The anti-sigma factor antagonist from Micromonosporaceae posed a mixed chemical problem: a largely helical site where arginines lay among small and nonpolar side chains, requiring a binder to accommodate both charge and hydrocarbon.

Target sequence: MAFDCTIERQDDRLVVVPEGDIDVASAAAMRQVLQQIMDRREYHHIDVDMRAVTFLDSSGLGMFVAAHRAATARGVALRLIEPGPVVRMVLEVTNLNEVLTGTTAQPS

Starting antibody Fv: VH: EVQLVQSGAEVKKPGSSVKVSCKASGYTFSSRLYSWVRQAPGQGLEWMGEIIPVLGTTYYAQKFQGRVTITADESTSTAYMELSSLRSEDTAVYYCARPENVVDTTLTYWGQGTLVTVSS VL: NFMLTQPHSVSESPGKTVTISCTRSSGSIGADYIQWYQQRPGSAPTTVIYRNSQRPSGVPDRFSGSIDSSSNSASLTISGLKTEDEADYYCQSFDSSLYALVFGGGTKLTVL

Co-folded model of the target and the binder:
Amino acid sequence: MAFDCTIERQDDRLVVVPEGDIDVASAAAMRQVLQQIMDRREYHHIDVDMRAVTFLDSSGLGMFVAAHRAATARGVALRLIEPGPVVRMVLEVTNLNEVLTGTTAQPS
Amino acid sequence: EVQLVQSGAEVKKPGSSVKVSCKASGYTFSSRLYSWVRQAPGQGLEWMGEIIPVLGTTYYAQKFQGRVTITADESTSTAYMELSSLRSEDTAVYYCARPENVVDTTLTYWGQGTLVTVSS
Amino acid sequence: NFMLTQPHSVSESPGKTVTISCTRSSGSIGADYIQWYQQRPGSAPTTVIYRNSQRPSGVPDRFSGSIDSSSNSASLTISGLKTEDEADYYCQSFDSSLYALVFGGGTKLTVL
């Protein structure tokens, strides 16, 4: 499936909506989008709506971990929301569900 | 309780390689991040690279790109750092360290360090 | 990419206050969180400040961290100095363009 990505603005929150497969090539494109958003420093919340994501491999997960880590370092809340069954299974098998779908900061 | 136990000190010749191990105990090994930091005698801390074992994802500092290889063995809960083409300036204490969770940039838990001496 | 610069050494008397600076070479100091580590001779580093100003459990409240945008620097402040505070101190940040941790050069604190 071809990869596509849309962005919706909601005040201090940005919702990024990828569609299709997140693999090596589309993960690179997604990484660039997320990096540009974070470099602008206009948003403290970034939600990545995963409901239209049909495939997610370790390259895509690695990209989301890296993006989340960059966001955490800057005090930006980045999270994956609305994972479908395939994405949810991948997150559970890798034990990354809580980190990527929960709050961005380590407990104070 | 999180513990990172490293392999013992090594003495190496210039041009050779060294492989330092870091055995993790406690909770889940594969979904954590393991970072390698070195410290030459009387010098500061220098980040070398990291791995997330469950993803196989590695990042290396530019200075070490091409000479460092970081790997993990999930069956033994052990991370490894291998540095090749050793020079005398690679004499240092090598630490493994990890954050509380994979997205934190604070290194919370540290191994005891492994002294690698490179001499002719 | 950027560098973090610390004074090579600082010294102060017991009971006094010391401040160790950490200056960022490019980009804003406030752009990415600053951590501080203490390292005693022969030991691995331990965290004394994270996320600019937070103290881990067990770190005395006489340790504090701050950032200052006008000087583009972070500071570790230790009040009520004790002889056991004599150590090396490192600041650390994250370079998100390189996905790399960045350490300052380190500061030797002498308490005399």
């Amino acid at each position: 499936m071809a990869f596509d990505c849309t962005i919706e603005r909601q005040d201090d929150r940005l919702v990024v909506v990828p569609e299709g497969d997140i693999d090596v090539a589309s993960a690179a494109a997604m990484r660039q989008v997320l990096q540009q958003i974070m470099d602008r420093r206009e948003y403290h919340h970034i939600d990545v709506d995963m409901r239209a994501v049909t495939f997610l491999d370790s390259s895509g997960l690695g990209m989301f971990v890296a993006a989340h880590r960059a966001a955490t370092a800057r005090g930006v809340a980045l999270r994956l929301i609305e994972p479908g069954p395939v994405v949810r299974m991948v997150l559970e098998v890798t034990n990354l569900n809580e980190v990527l779908t929960g709050t961005t900061a380590q407990p104070s | 309780e999180v513990q990172l136990v490293q392999s013992g000190a090594e003495v190496k010749k210039p041009g050779s390689s060294v492989k330092v191990s870091c055995k993790a105990s406690g909770y889940t090994f594969s979904s954590r991040l393991y970072s390698w930091v070195r410290q030459a005698p009387g010098q500061g801390l220098e980040w070398m690279g990291e791995i997330i074992p469950v993803l196989g994802t590695t990042y290396y500092a530019q200075k070490f790109q091409g000479r460092v290889t970081i790997t993990a063995d999930e069956s033994t809960s052990t991370a490894y750092m291998e540095l090749s083409s050793l020079r005398s300036e690679d004499t240092a204490v090598y630490y493994c360290a990890r954050p509380e969770n994979v997205v934190d940039t604070t290194l919370t838990y540290w191994g005891q360090g492994t002294l690698v001496t490179v001499s002719s | 990419n950027f560098m973090l610069t610390q004074p090579h050494s600082v010294s102060e008397s017991p009971g006094k206050t010391v401040t160790i600076s950490c200056t960022r070479s490019s980009g804003s100091i406030g752009a990415d969180y600053i951590q501080w580590y203490q390292q005693r001779p022969g030991s691995a580093p331990t965290t004394v400040i994270y996320r600019n100003s937070q103290r881990p459990s067990g770190v005395p409240d006489r340790f504090s961290g701050s950032i200052d945008s006008s000087s583009n620097s972070a500071s570790l402040t230790i009040s009520g100095l004790k002889t056991e505070d004599e150590a090396d101190y490192y600041c650390q940040s994250f370079d998100s363009s390189l996905y790399a941790l960045v350490f300052g050069g380190g500061t030797k604190l002498t308490v005399l």

Numbering is sequential along each chain. All structures and outcomes came from computational prediction, not measurement. Initially, heavy-chain Glu50 and light-chain Asp32 formed salt bridges with target Arg69 and Arg74, respectively. Each trial modified the best design so far, called the reference, and was compared with it.

## Trial 1: Heavy-chain 104

Heavy-chain Asp104 to Tyr was tried in CDR-H3, and predicted affinity worsened. Tyrosine rested against target Thr72, but the position lost its backbone hydrogen bond to target Arg69, and light-chain Ser96 lost contact with target Ala70. The new packing apparently did not compensate.

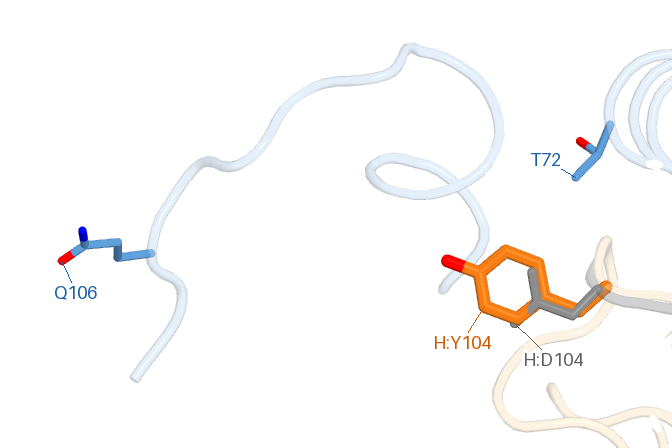
Heavy-chain Asp104 to Tyr, old side chain gray and new orange, with target Thr72 and Gln106 in blue. These views use one predicted model apiece and draw its polar contacts as dashes; the text goes by what most predictions agree on, which may be fewer bonds.

## Trial 2: Light-chain 31

All told, the light-chain Ala31 to Trp variant was predicted to bind more strongly, and became the reference. This CDR-L1 position exchanged a backbone hydrogen bond to target Arg41 for packing against it, plausibly because a broad aromatic face suits arginine's flat cation.

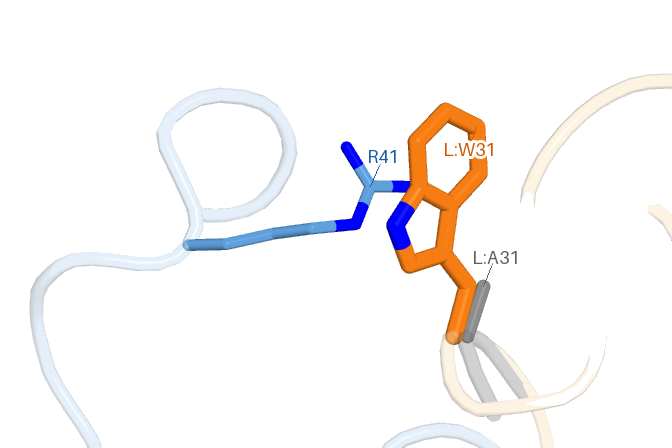
Light-chain Ala31 to Trp beside target Arg41.

## Trial 3: Heavy-chain 105

Per the model, heavy-chain Thr105 to Val probably boosted affinity, and it was kept. Valine preserved packing against target Arg69 and added Ala73, while heavy-chain Asp104 regained its backbone bond to that arginine. A methyl in place of a hydroxyl likely suited these hydrocarbon surfaces.

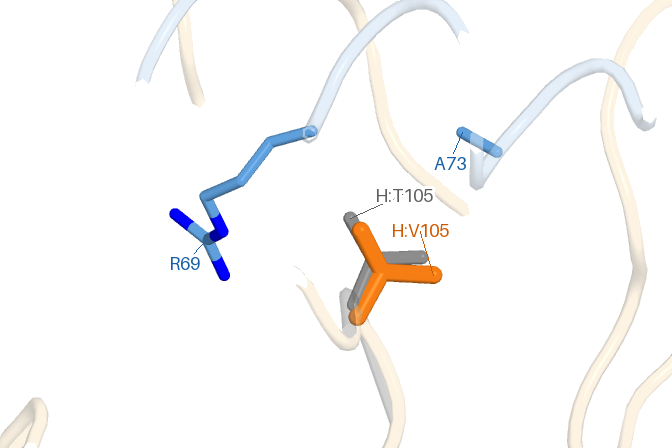
Heavy-chain Thr105 to Val with target Arg69 and Ala73.

## Trial 4: Across three loops

Where heavy-chain Tyr59 to Thr joined light-chain Tyr33 to Met and Ser96 to Arg, predicted affinity fell sharply. Thr59 lost marginal contacts, and Met33 kept the backbone bond to target Ala73 but left Thr72. Arg96 traded hydrogen bonds to target Gln35 and Arg74 for a salt bridge with Asp39, bringing its charge near target Arg41 and Arg74. Repulsion may have contributed, although no replacement was isolated.

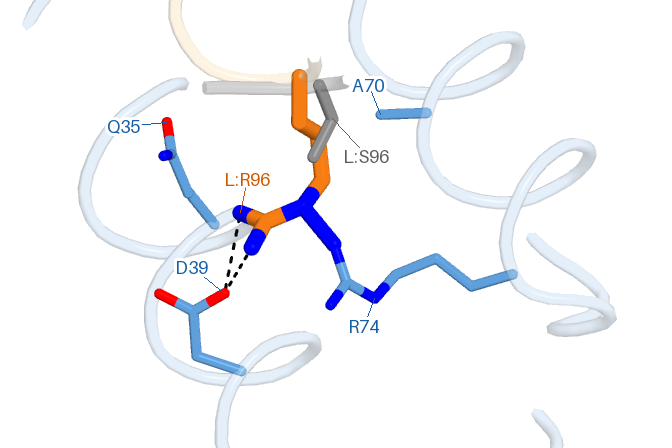
Light-chain Ser96 to Arg among target Gln35, Asp39, Ala70 and Arg74.

## Trial 5: Leucine at heavy-chain 103

Heavy-chain Val103 to Leu came next, and computed affinity worsened. Valine had touched target His68, Arg69 and Val99. Leucine lost the arginine contact, as did light-chain Tyr99, suggesting that the longer side chain disturbed the local fit.

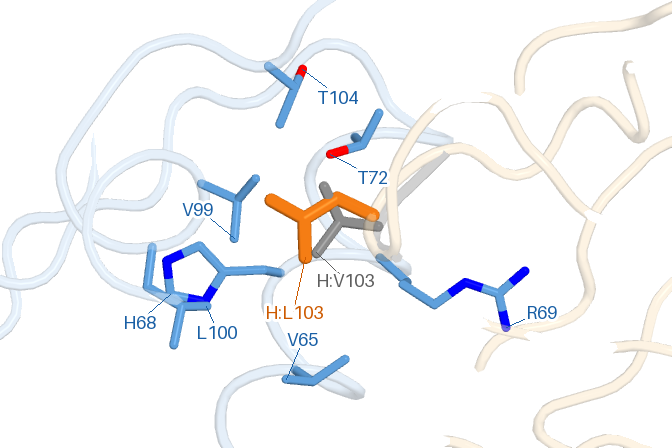
Heavy-chain Val103 to Leu near target His68, Arg69 and Val99.

## Trial 6: Tyrosine at heavy-chain 103

Overall, the heavy-chain Val103 to Tyr variant was expected to bind more weakly. Tyrosine kept valine's partners and added target Thr72, so the contacts did not explain the decline. Together with leucine, it suggested a preference for a compact residue.

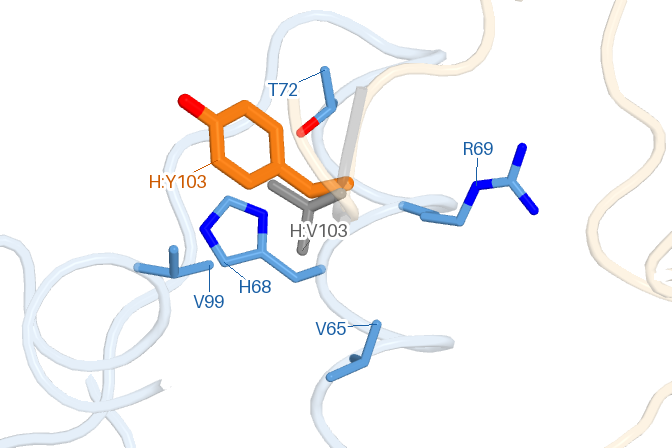
Heavy-chain Val103 to Tyr near target His68, Arg69, Thr72 and Val99.

## Trial 7: CDR-H1 and CDR-L3

According to the model, heavy-chain Ser30 to Ala and Arg32 to Gln, with light-chain Tyr99 to Asn, probably raised affinity, and all were carried forward. Neither heavy-chain position had steady target contact before or after. Asn99 only grazed target Ala66 and Arg69, where tyrosine had packed against both and hydrogen-bonded to the arginine. Light-chain Ser96 gained a backbone bond to target Arg31, while heavy-chain Asp104 lost its own to Arg69. These contacts left the gain unexplained.

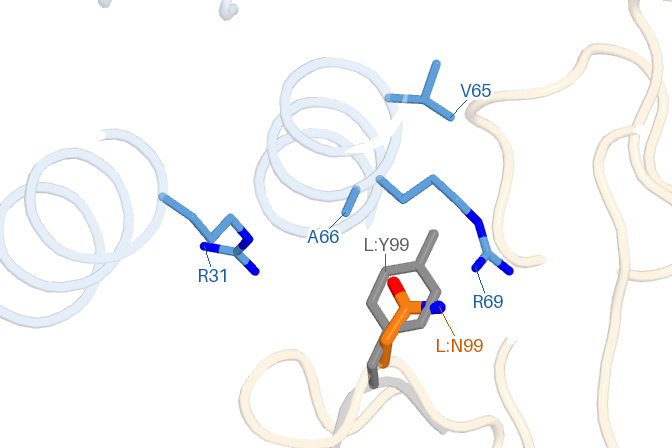
Light-chain Tyr99 to Asn with target Arg31, Val65, Ala66 and Arg69.

## Trial 8: Light-chain 96

With light-chain Ser96 to Asn, modelled affinity slipped. Asparagine retained contacts with target Gln35 and Ala70 but lost hydrogen bonds to Arg31 and Arg74, perhaps because its amide fitted less well than the hydroxyl.

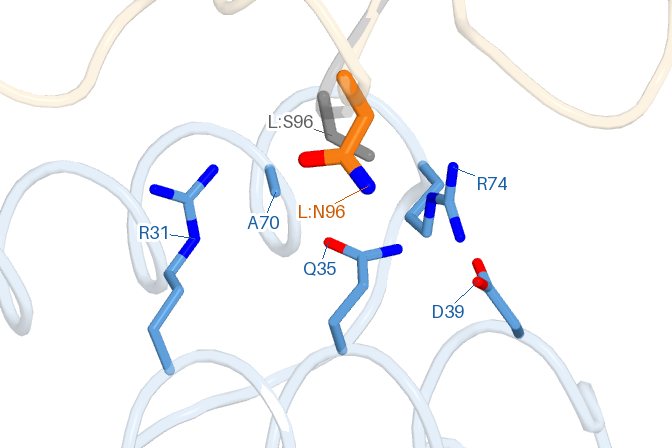
Light-chain Ser96 to Asn among target Arg31, Gln35, Ala70 and Arg74.

## Trial 9: Along CDR-L1

Light-chain Trp31 to Ser, Asp32 to Phe and Tyr33 to Phe were combined, and predicted affinity worsened. Ser31 gave up packing against target Arg41, while Phe32 replaced the Arg74 salt bridge with packing against target Ala73 and Arg74. Phe33 preserved tyrosine's contacts, but light-chain Ser96 lost its side-chain hydrogen bonds. Any of these losses could have mattered.

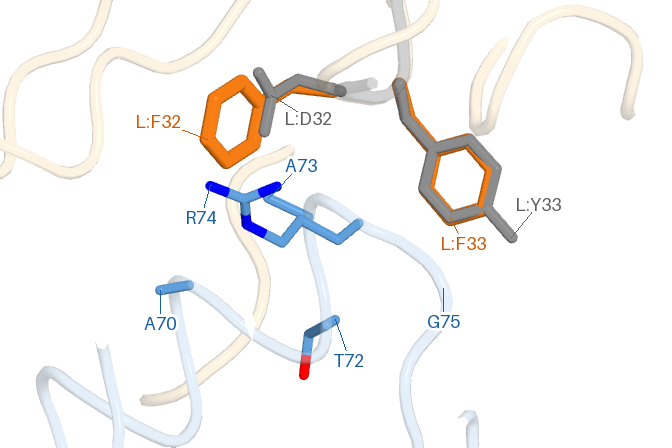
Light-chain Asp32 to Phe and Tyr33 to Phe near target Ala73, Arg74 and Gly75.

## Trial 10: Both chains

Taken together, heavy-chain Thr57 to Asn and Val105 to Tyr, with light-chain Leu101 to His, gave far weaker predicted binding. The complex could not be modelled reliably, leaving the new contacts unknown. Of the original residues, only Val105 had packed firmly, against target Arg69 and Ala73, so crowding there was one possible cause.

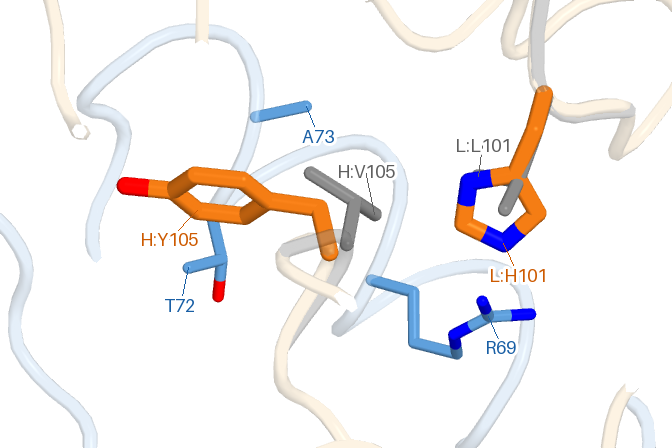
Heavy-chain Val105 to Tyr and light-chain Leu101 to His with target Arg69, Thr72 and Ala73.

## Trial 11: Heavy-chain 31

Per the model, heavy-chain Ser31 to Asp probably did not alter affinity, and the reference stood. Aspartate kept the packing against target Asn95 and added a hydrogen bond, whose benefit may have been offset by displacing water.

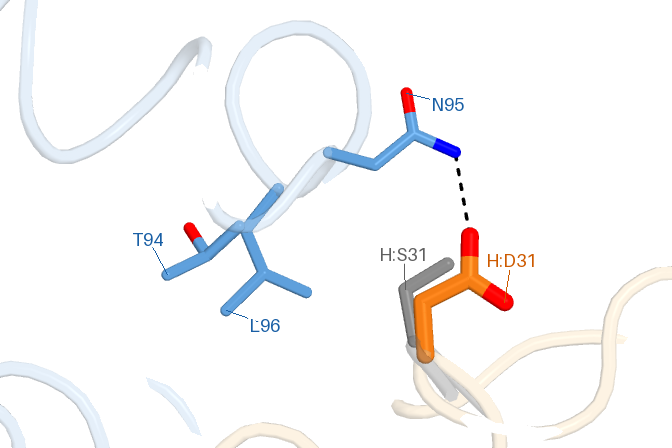
Heavy-chain Ser31 to Asp beside target Thr94, Asn95 and Leu96.

## Trial 12: Light-chain 97

Where light-chain Ser97 to Gln was introduced, predicted affinity was preserved. Serine had brushed target Gln35, whereas glutamine lay against it and hydrogen-bonded to target Asp39. Ordering a flexible side chain may have cancelled the gain, and the replacement was not kept.

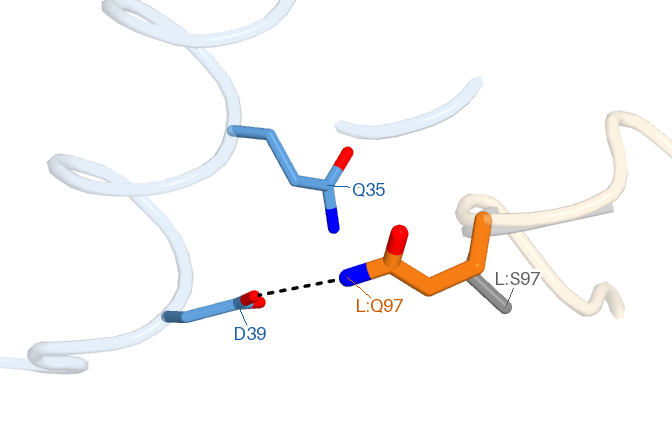
Light-chain Ser97 to Gln with target Gln35 and Asp39.

## Trial 13: Glutamines and tryptophan

Heavy-chain Ser31 to Gln accompanied light-chain Ser97 to Gln and Asn99 to Trp, and computed affinity worsened greatly. Gln31 still touched target Asn95, Gln97 had no steady partner, and Trp99 pressed against target Ala66 and Arg69. Light-chain Asp32 lost its salt bridge, and CDR-H2 packing shifted. Since Gln97 alone had been neutral, tryptophan's bulk was a plausible but unproven cause.

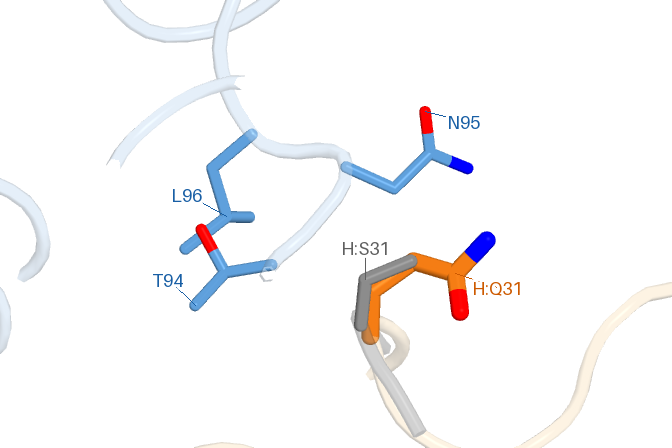
Heavy-chain Ser31 to Gln beside target Thr94, Asn95 and Leu96.

## Trial 14: Acids and glycine

All told, the variant with heavy-chain Ser31 to Asp and Val54 to Gly, plus light-chain Gln54 to Glu, was predicted to bind no differently, and was set aside. Asp31 again hydrogen-bonded to target Asn95, while Gly54 and Glu54 lost contact with target Thr94 and Ser108, respectively. Those contacts seemed dispensable in this combination.

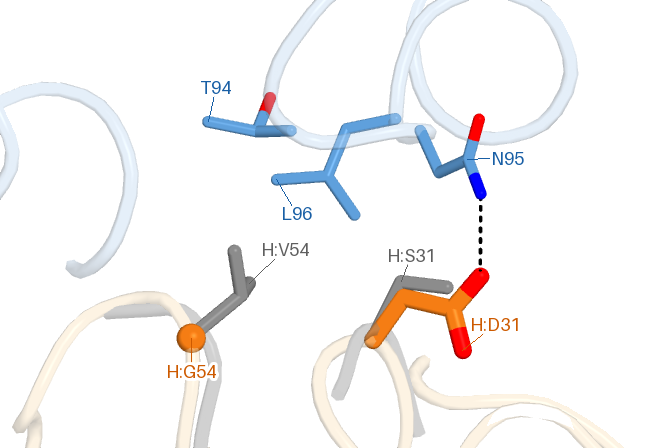
Heavy-chain Ser31 to Asp and Val54 to Gly near target Thr94, Asn95 and Leu96.

## Trial 15: Side-chain size

In the model, heavy-chain Glu50 to Asp and Val102 to Ala, with light-chain Ser96 to Ile, probably left affinity unchanged, so the reference remained. Asp50 kept the salt bridge to target Arg69, and Ala102 lost target Val99. Ile96 packed against target Gln35 and Arg74 instead of hydrogen-bonding to them. New packing, here and elsewhere, may have balanced the losses.

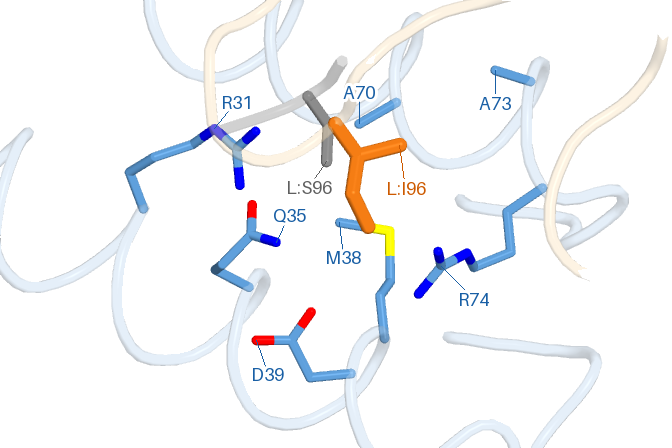
Light-chain Ser96 to Ile among target Arg31, Gln35, Ala70 and Arg74.

## Trial 16: Isoleucine at heavy-chain 104

With heavy-chain Asp104 to Ile, expected affinity held steady, and the replacement was not adopted. Both residues merely skimmed target Thr72. Unlike in the first trial, the reference had no backbone bond here to lose, which may explain the tolerance.

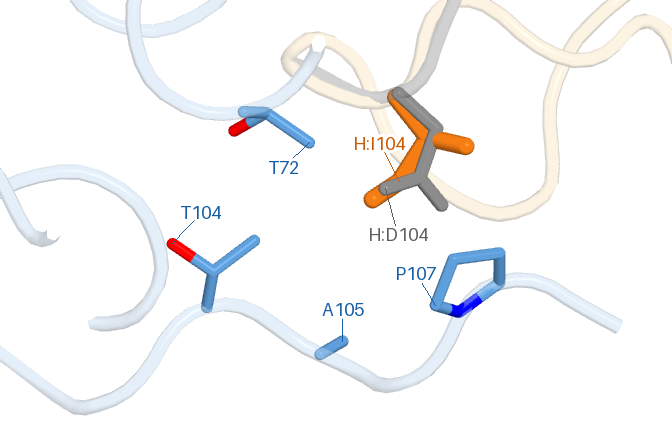
Heavy-chain Asp104 to Ile near target Thr72, Thr104, Ala105 and Pro107.

## Trial 17: Glycine, leucine and methionine

Heavy-chain Ser31 to Gly was tried with light-chain Phe94 to Leu and Leu101 to Met, and predicted affinity worsened. Gly31 lost close packing against target Asn95, Leu94 kept target Arg69 and Ala73 but lost Ala70, and position 101 remained marginal. Reduced coverage of the target was a possible explanation.

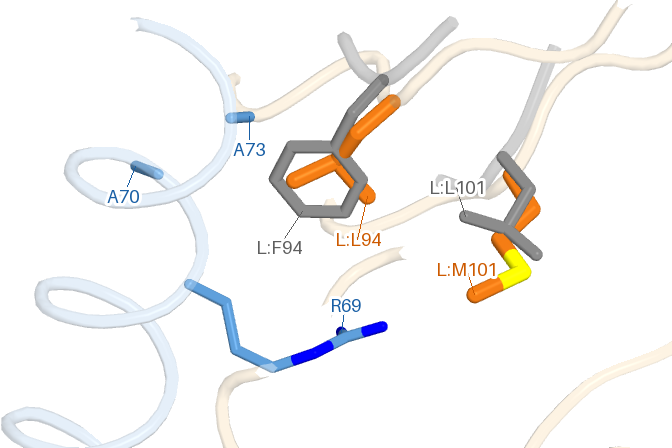
Light-chain Phe94 to Leu and Leu101 to Met with target Arg69, Ala70 and Ala73.

## What the predictions favored

The best design came from trial 7 and was predicted to bind far better than the start. It carried heavy-chain Ser30 to Ala, Arg32 to Gln and Thr105 to Val, with light-chain Ala31 to Trp and Tyr99 to Asn.

Final design: VH: EVQLVQSGAEVKKPGSSVKVSCKASGYTFASQLYSWVRQAPGQGLEWMGEIIPVLGTTYYAQKFQGRVTITADESTSTAYMELSSLRSEDTAVYYCARPENVVDVTLTYWGQGTLVTVSS VL: NFMLTQPHSVSESPGKTVTISCTRSSGSIGWDYIQWYQQRPGSAPTTVIYRNSQRPSGVPDRFSGSIDSSSNSASLTISGLKTEDEADYYCQSFDSSLNALVFGGGTKLTVL

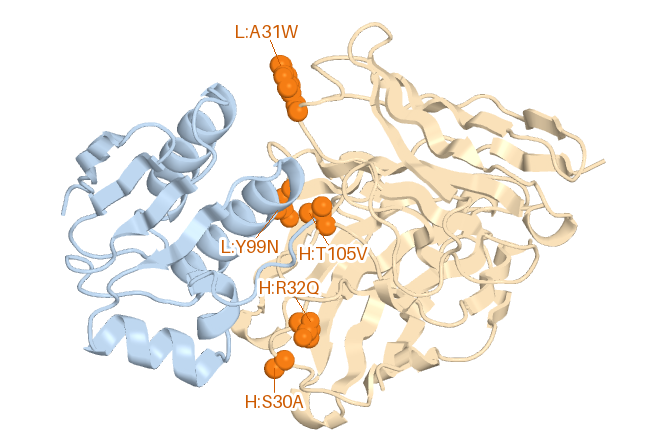
The final complex, target pale blue and binder pale orange, with changed side chains as orange spheres.

The predictions favored meeting the target's arginines with both acids and nonpolar surfaces. Target Arg69 paired with an acid at heavy-chain 50 and lay against compact valines at heavy-chain 103 and 105. Target Arg74 paired with light-chain Asp32, and target Arg41 with light-chain Trp31. Light-chain Tyr33 and Phe94 covered the region around target Ala73, while heavy-chain Leu55 met target Leu61 and Leu96. Only light-chain Trp31 and heavy-chain Val105 were individually shown to improve the prediction.

Light-chain 96 favored serine over asparagine, although isoleucine was tolerated in combination. The predictions argued against larger residues at heavy-chain 103 and tyrosine at heavy-chain 104. Less certainly, combined trials cautioned against positive charge at light-chain 96, removing the acid at light-chain 32, and bulky aromatics at heavy-chain 105 or light-chain 99. Extra hydrogen bonds from heavy-chain 31 or light-chain 97 brought no predicted benefit.